Engineer: The target is coenzyme PQQ synthesis protein D from Actinomycetes, or one domain of it: MKLRADDLTWREIDSELVVLDLRSSTYLTTNASATFLMKQLAVEKSAAELTDALMNQFAISQTDAERDVRAFVDDLDRRGLLVHS

The starting binder is a nanobody: QLQLVESGGGLVQPGGSLRLSCEASGFTFSINAMGWYRQAPGKQRELVAFITNRGSTDYADSVKGRFTISRDNAKNTVYLQMNSLRPEDTAIYYCATVIRKSPGSREGKLYWGKGTPVTVSS

Predicted structure:
Amino acid sequence: MKLRADDLTWREIDSELVVLDLRSSTYLTTNASATFLMKQLAVEKSAAELTDALMNQFAISQTDAERDVRAFVDDLDRRGLLVHS
Amino acid sequence: QLQLVESGGGLVQPGGSLRLSCEASGFTFSINAMGWYRQAPGKQRELVAFITNRGSTDYADSVKGRFTISRDNAKNTVYLQMNSLRPEDTAIYYCATVIRKSPGSREGKLYWGKGTPVTVSS
């Protein structure tokens, strides 16, 4: 999975990620963990790769990281922000 | 009634400069982020420049060092100074504002002006 390339702009501003989705005319800012995960998705990643990255960056358990990645992926999918290959 | 009125577009030679203005009304300008977007014929609309209510800015890589976004909260106006213009900058330029769902929300909606055309012709 990776972030959609078309009609989507994201930039880090003031330590938050600002996401502008032109398809839905939606503005979104992300917290620290979501910002980290979104930056990972500039290139293709698996859910397992995202989980490992989150565990290493934030020193959390595998169970907590898996839950957080699942919620993050589900939210981005609901918003149409992901491309799956 | 939210309104965004762009002006300052036109025909300009490569290497030239234009200053776009966007006058806002119908919302509290000083607390809302503002942006400039552009759409070339046959292409998708893209972010050009963005400015937060606190004055932090960001730019598309293709315009960094050539374009400057600024705001004047006393005049409810956002500006785009465009220098060293290239034929690739030819597009309709749209002013946009972000209205948050509620105070402190991480989510909001983009609202658009009707655009001002810019043509850079060699």

Where does it sit?

Analyst: Mostly on the target's strands, across a hydrophobic patch of Ile13, Val18, Leu20, Leu22 and Tyr27, with charged Arg11, Glu16 and Arg79 also in the site. The binder's framework and CDR2 cover much of the patch, while CDR3 pairs backbone to backbone with target Ser25, Tyr27 and Thr29. Numbering is sequential along each chain, not an antibody scheme. All structures and outcomes here are computed, and only experiments could confirm them.

Engineer: What do F50V, R106T and E107S do in the first round?

Analyst: The variant ranks worse than the start. Binder Phe50 loses the ring covering the patch, while Arg106 and Glu107 lose the charges that pair with target Glu16 and Arg79. No reliable pose emerges, and the three effects can't be separated.

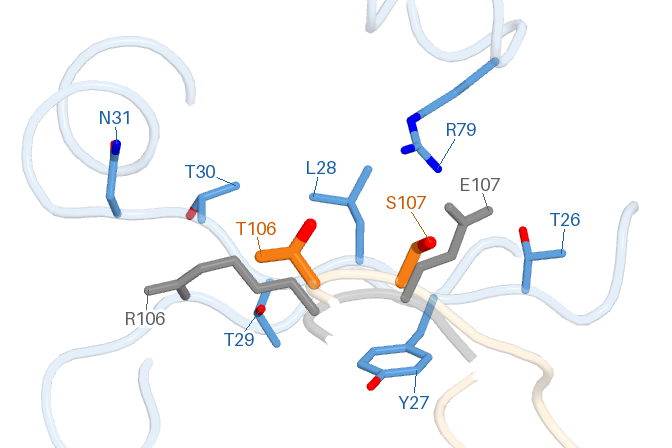
R106T and E107S near target Thr29, Asn31 and Arg79, with old side chains gray, new ones orange and target residues blue. Dashes in these pictures mark polar contacts in a single prediction; a bond that most other predictions lack is treated as absent in the text.

Engineer: And E107Y alone?

Analyst: It is a poorer predicted binder. Tyrosine cannot replace the glutamate's salt bridge to Arg79 on the target's helix. That suggests the negative charge matters, though the new contacts are uncertain.

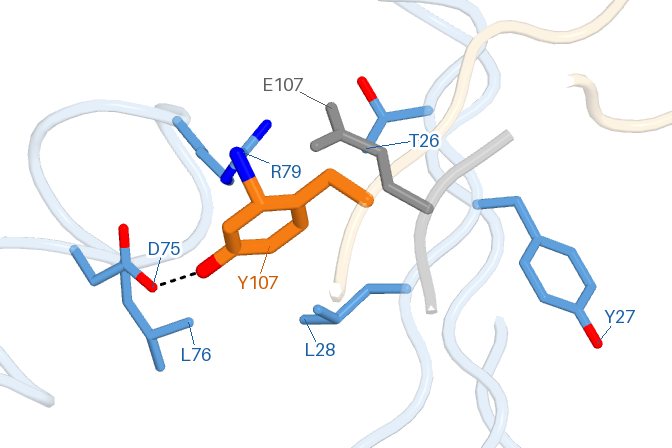
E107Y beside target Leu28, Asp75 and Arg79.

Engineer: What about V98Q, E107Q and G108S?

Analyst: Weaker binding is expected, with no dependable placement. Binder Val98 rests against target Tyr27, and Gly108 bonds to that residue's backbone. Added polarity or bulk could disturb either, and Gln107 keeps glutamate's shape without its charge.

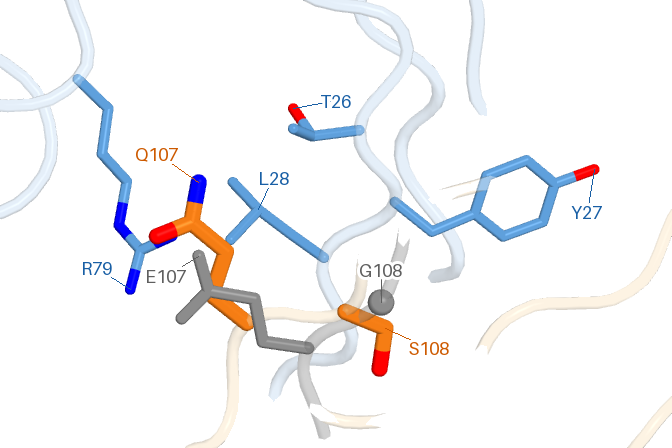
E107Q and G108S with target Tyr27 and Arg79.

Engineer: How do F50V, D58Y and E107W fare?

Analyst: They rank worse. Aromatic rings replace the binder acids that pair with target Arg11 and Arg79, while position 50 shrinks. Lost salt bridges are a plausible cause, but where the new rings settle is unclear.

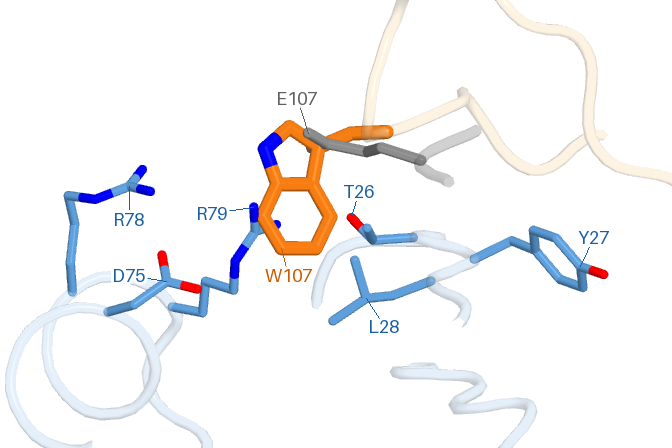
E107W laid onto the earlier pose, near target Asp75, Arg78 and Arg79.

Engineer: Suppose the changes are F50L, S56Y and E107K.

Analyst: That gives a poorer predicted binder with an unresolved pose. Lysine puts a positive charge where target Arg79 may repel it. The binder also gives up the Phe50 ring and the serine that hydrogen-bonds to target Asp14.

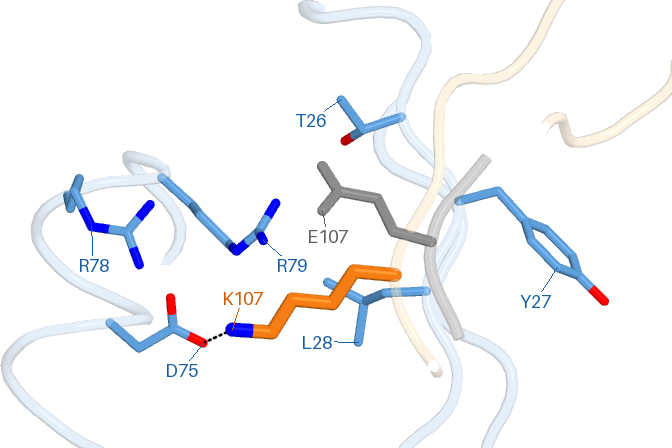
E107K near target Asp75, Arg78 and Arg79.

Engineer: What does R106G do by itself?

Analyst: It ranks worse. Binder Arg106 forms a salt bridge with target Glu16, hydrogen-bonds to Thr29 and Thr30, and lies against Asn31. The variant can't be placed reliably, but glycine removes the side chain and may also loosen the loop's backbone pairing.

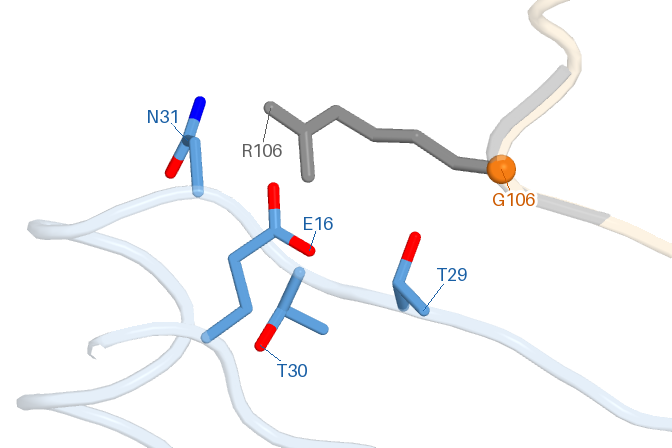
R106G with target Glu16, Thr29, Thr30 and Asn31.

Engineer: And F50Y, R106N and G108A together?

Analyst: This is expected to be a weaker binder, and its geometry is uncertain. Asparagine is neutral and probably too short to reach target Glu16. A new hydroxyl over the hydrophobic patch, or a methyl beside the backbone bond to target Tyr27, could also contribute.

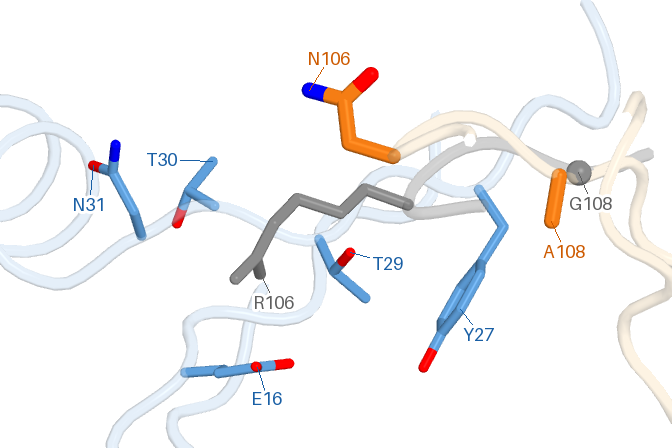
R106N and G108A near target Glu16, Tyr27 and Thr29.

Engineer: What happens with S56P?

Analyst: It ranks about the same. In CDR2, serine's hydrogen bond to target Asp14 gives way to proline packing against the same residue, so that bond appears replaceable. The start remains the working design.

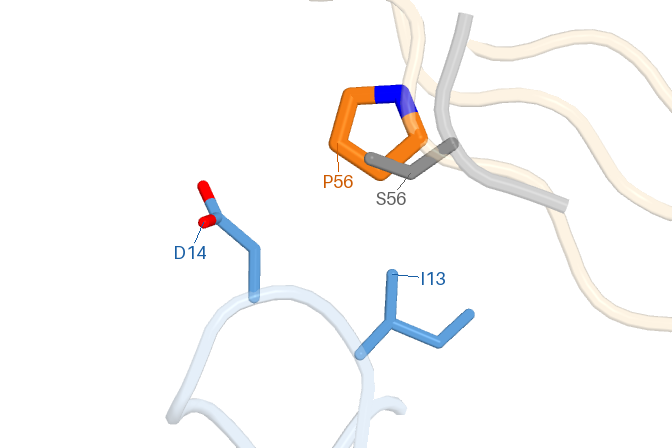
S56P beside target Ile13 and Asp14.

Engineer: How about D58N, R100H and L110I?

Analyst: This is a better predicted binder and becomes the working design. Binder Asn58 holds target Arg11 by a hydrogen bond instead of a salt bridge. His100 stays against target Tyr27 without arginine's hydrogen bond. Ile110 keeps leucine's contacts with target Leu20 and Ser25 and adds Thr26. The broader packing may help, but no change is isolated.

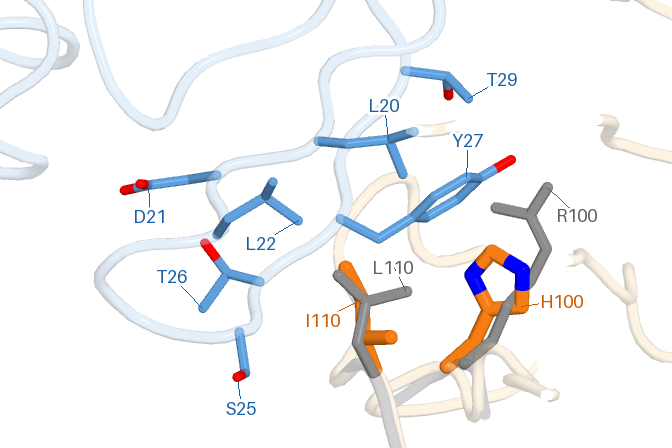
L110I and R100H with target Leu20, Ser25, Thr26 and Tyr27.

Engineer: From there, what do F50L, R106T and I110D give?

Analyst: A far poorer predicted binder, without a trustworthy pose. Aspartate brings a charge to where isoleucine meets target Leu20, and burying a charge is usually costly. The salt bridge to target Glu16 and the ring at binder position 50 go too.

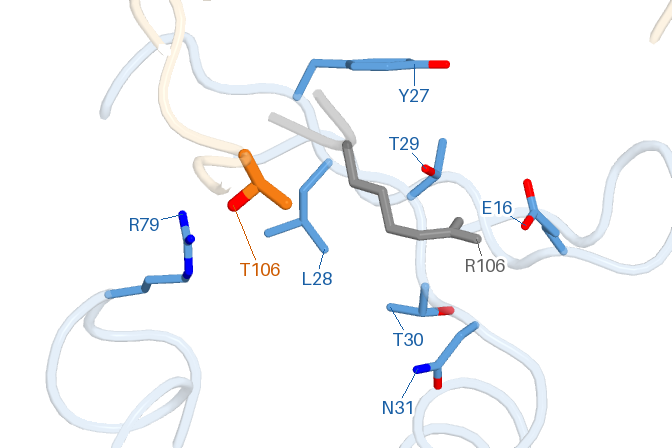
R106T overlaid on the earlier pose, near target Glu16, Thr29 and Asn31.

Engineer: What about S102D, R106G and I110L?

Analyst: They rank far worse, leaving the new contacts unknown. Binder Ser102 has no lasting target contact, and leucine at 110 fits in the start. I suspect the loss of Arg106, since R106G also hurts alone.

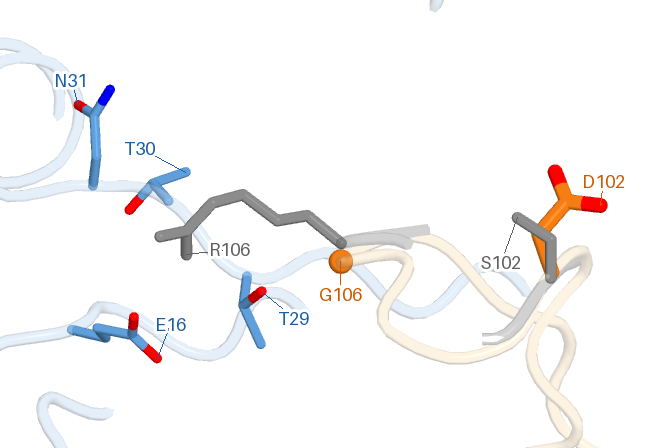
R106G and S102D with target Glu16, Thr29 and Asn31.

Engineer: And R106G and I110L with K109D?

Analyst: Much weaker binding is expected, again with no settled pose. Binder Lys109 bonds to the backbone of target Ser24 and touches Thr26, which the shorter aspartate may not manage. With R106G present, its own cost is unknown.

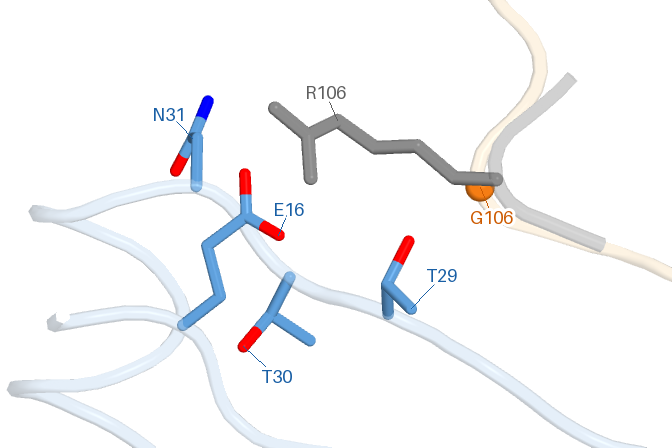
R106G near target Glu16, Thr29 and Thr30.

Engineer: How does a round with F50V, T52V and I110V turn out?

Analyst: It ranks far worse. Binder Thr52 only grazes the target, but Phe50 covers target Ile13, Val18 and Tyr27, and Ile110 meets Leu20. Smaller valines may leave gaps at both places, though no reliable structure shows this.

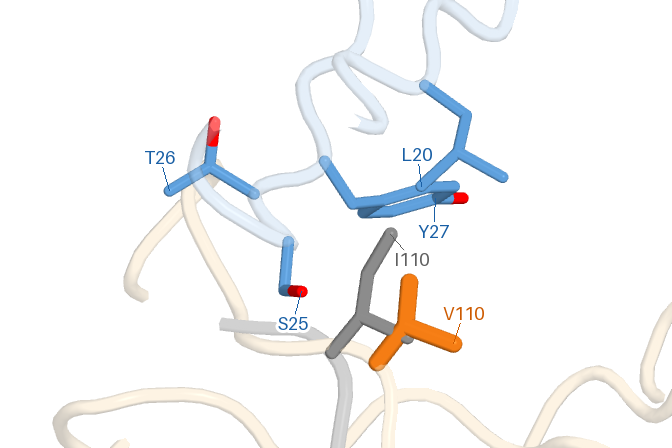
I110V with target Leu20, Ser25, Thr26 and Tyr27.

Engineer: And F50V, R106T and I110T?

Analyst: That is a much poorer predicted binder, with no clear placement. Two hydrophobic side chains shrink, one turning polar, and target Glu16 loses its charged partner. Any of these could matter.

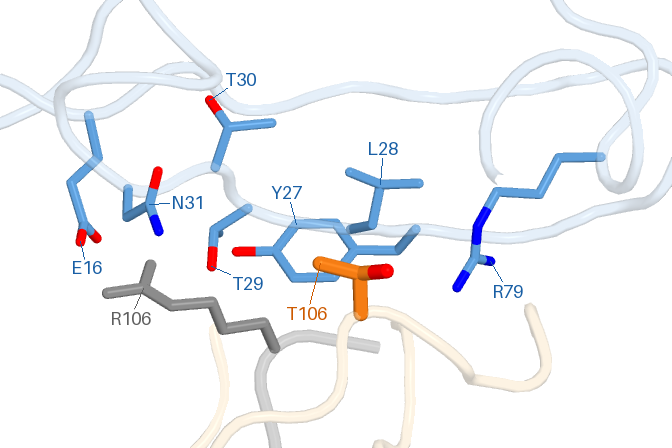
R106T laid onto the earlier pose, beside target Glu16, Thr29 and Asn31.

Engineer: What does V98H do?

Analyst: It ranks far better and joins the working design. Histidine lies against target Tyr27 as valine does, and its flat ring may suit the tyrosine better. Elsewhere, binder His100 gains a backbone hydrogen bond to Tyr27, Phe50 loses touch with that residue, and Leu47 gains packing and a backbone hydrogen bond with target Arg11. The benefit may involve this wider resettling.

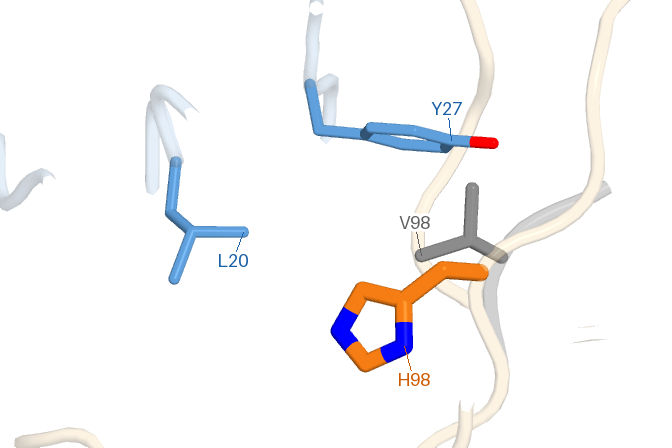
V98H beside target Leu20 and Tyr27.

Engineer: On that design, what about I99W, G108N and I110S?

Analyst: The variant is expected to be a far weaker binder. Binder Ile99 only brushes target Tyr27, whereas Gly108 and Ile110 pair with the backbones of Tyr27 and Ser25. The new pose is uncertain, but added bulk might crowd this pairing, and serine offers much less packing surface than isoleucine.

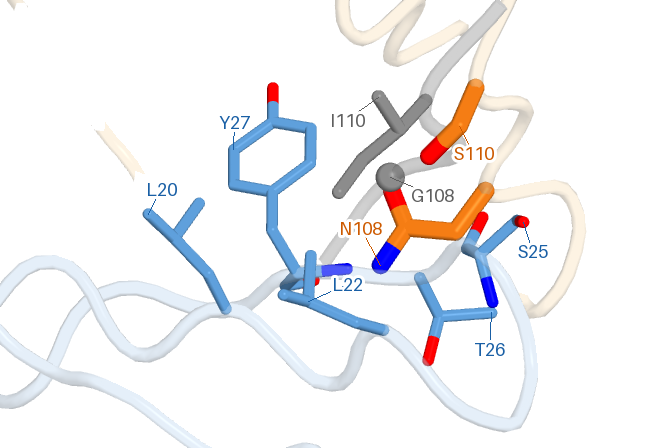
I110S and G108N overlaid on the earlier pose, with target Ser25, Thr26 and Tyr27.

Engineer: How do N58V, Y59H and H100R compare?

Analyst: They rank better, and all three carry forward. Binder Val58 keeps the packing against target Arg11 and Ile13 without asparagine's hydrogen bond. Position 59 goes from marginal contact to nothing steady, and Arg100 retains only the backbone bond to target Tyr27. Binder Ser56 now touches Ile13 in place of Phe50, and Leu47 lets go of Arg11. These contacts don't readily explain the gain.

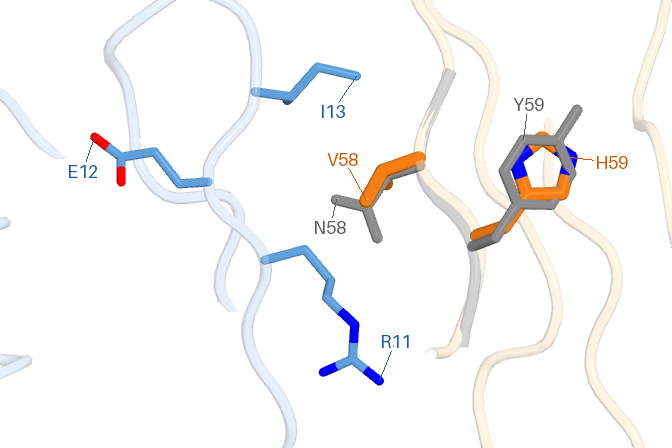
N58V and Y59H near target Arg11, Glu12 and Ile13.

Engineer: What about H98I?

Analyst: It is a far poorer predicted binder. Isoleucine still touches target Tyr27, but binder Arg100 loses its backbone bond there and Leu47 leaves target Leu20, although Arg106 gains a hydrogen bond to target Thr29. With valine and isoleucine both well behind histidine, hydrophobic contact alone seems insufficient here.

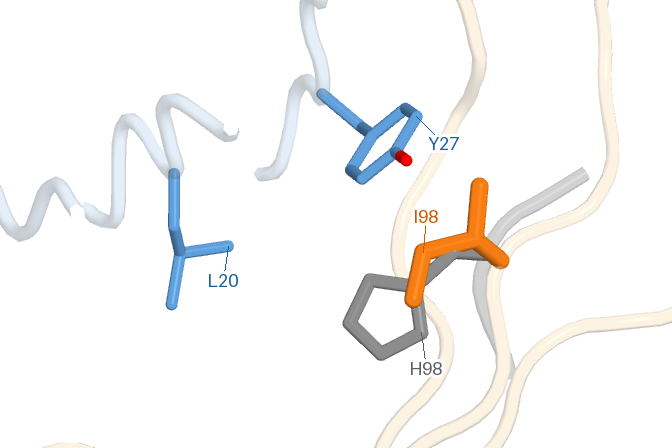
H98I with target Leu20 and Tyr27.

Engineer: And I110T?

Analyst: That ranks worse. Threonine keeps the backbone bond and packing with target Ser25 but loses Leu20, Thr26 and Tyr27, and binder Arg100's backbone bond to Tyr27 disappears. Both side chains branch at the beta carbon, so isoleucine's size and hydrophobicity probably make the difference.

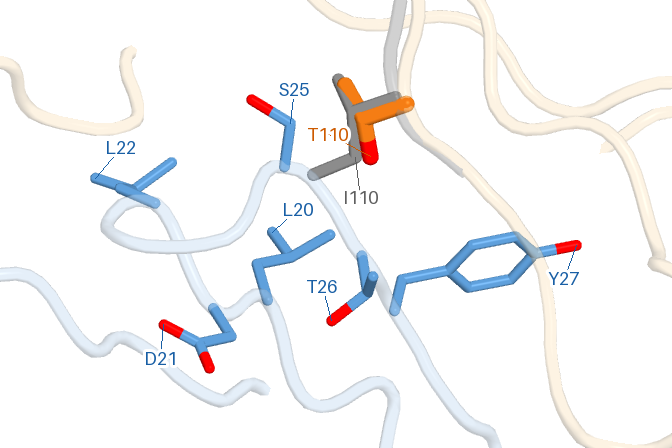
I110T near target Leu20, Ser25, Thr26 and Tyr27.

Engineer: Which design is best overall?

Analyst: The one carrying D58V, Y59H, V98H and L110I relative to the start, with position 100 back at arginine. It ranks far better than the start, and its interface is confidently predicted: QLQLVESGGGLVQPGGSLRLSCEASGFTFSINAMGWYRQAPGKQRELVAFITNRGSTVHADSVKGRFTISRDNAKNTVYLQMNSLRPEDTAIYYCATHIRKSPGSREGKIYWGKGTPVTVSS

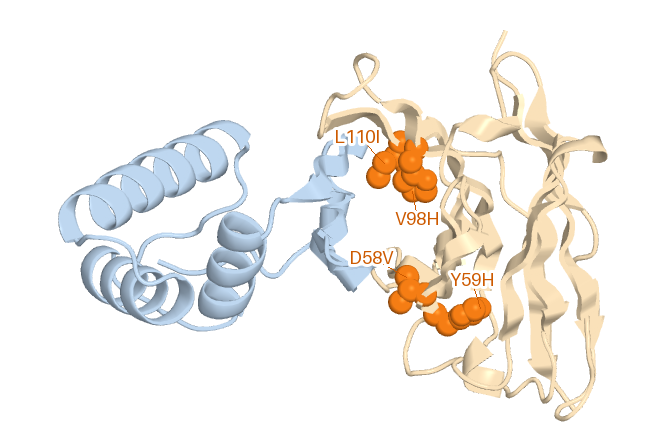
The final complex, with the target pale blue, the binder pale orange and side chains that differ from the start as orange spheres.

Engineer: So what does this target want from a binder?

Analyst: The predictions favor a CDR3 that pairs with the target's backbone at Ser25, Tyr27 and Thr29, through binder positions 110, 108 and 106. Single changes support four binder side chains: histidine at 98 against target Tyr27, arginine at 106 for Glu16, glutamate at 107 for Arg79, and a sizeable hydrophobic residue such as isoleucine at 110 beside Leu20.

Around these, binder Tyr37, Leu47 and Trp112 cover target Leu20 and Leu22, though they are never varied. Keeping binder Phe50 and Gly108 looks prudent, but they change only alongside other positions. CDR2 seems more tolerant at 56, where proline is neutral, and at 58, where the best design does without a salt bridge.

The predictions argue against removing the charges at binder 106 and 107, using valine or isoleucine at 98, or making 110 small and polar.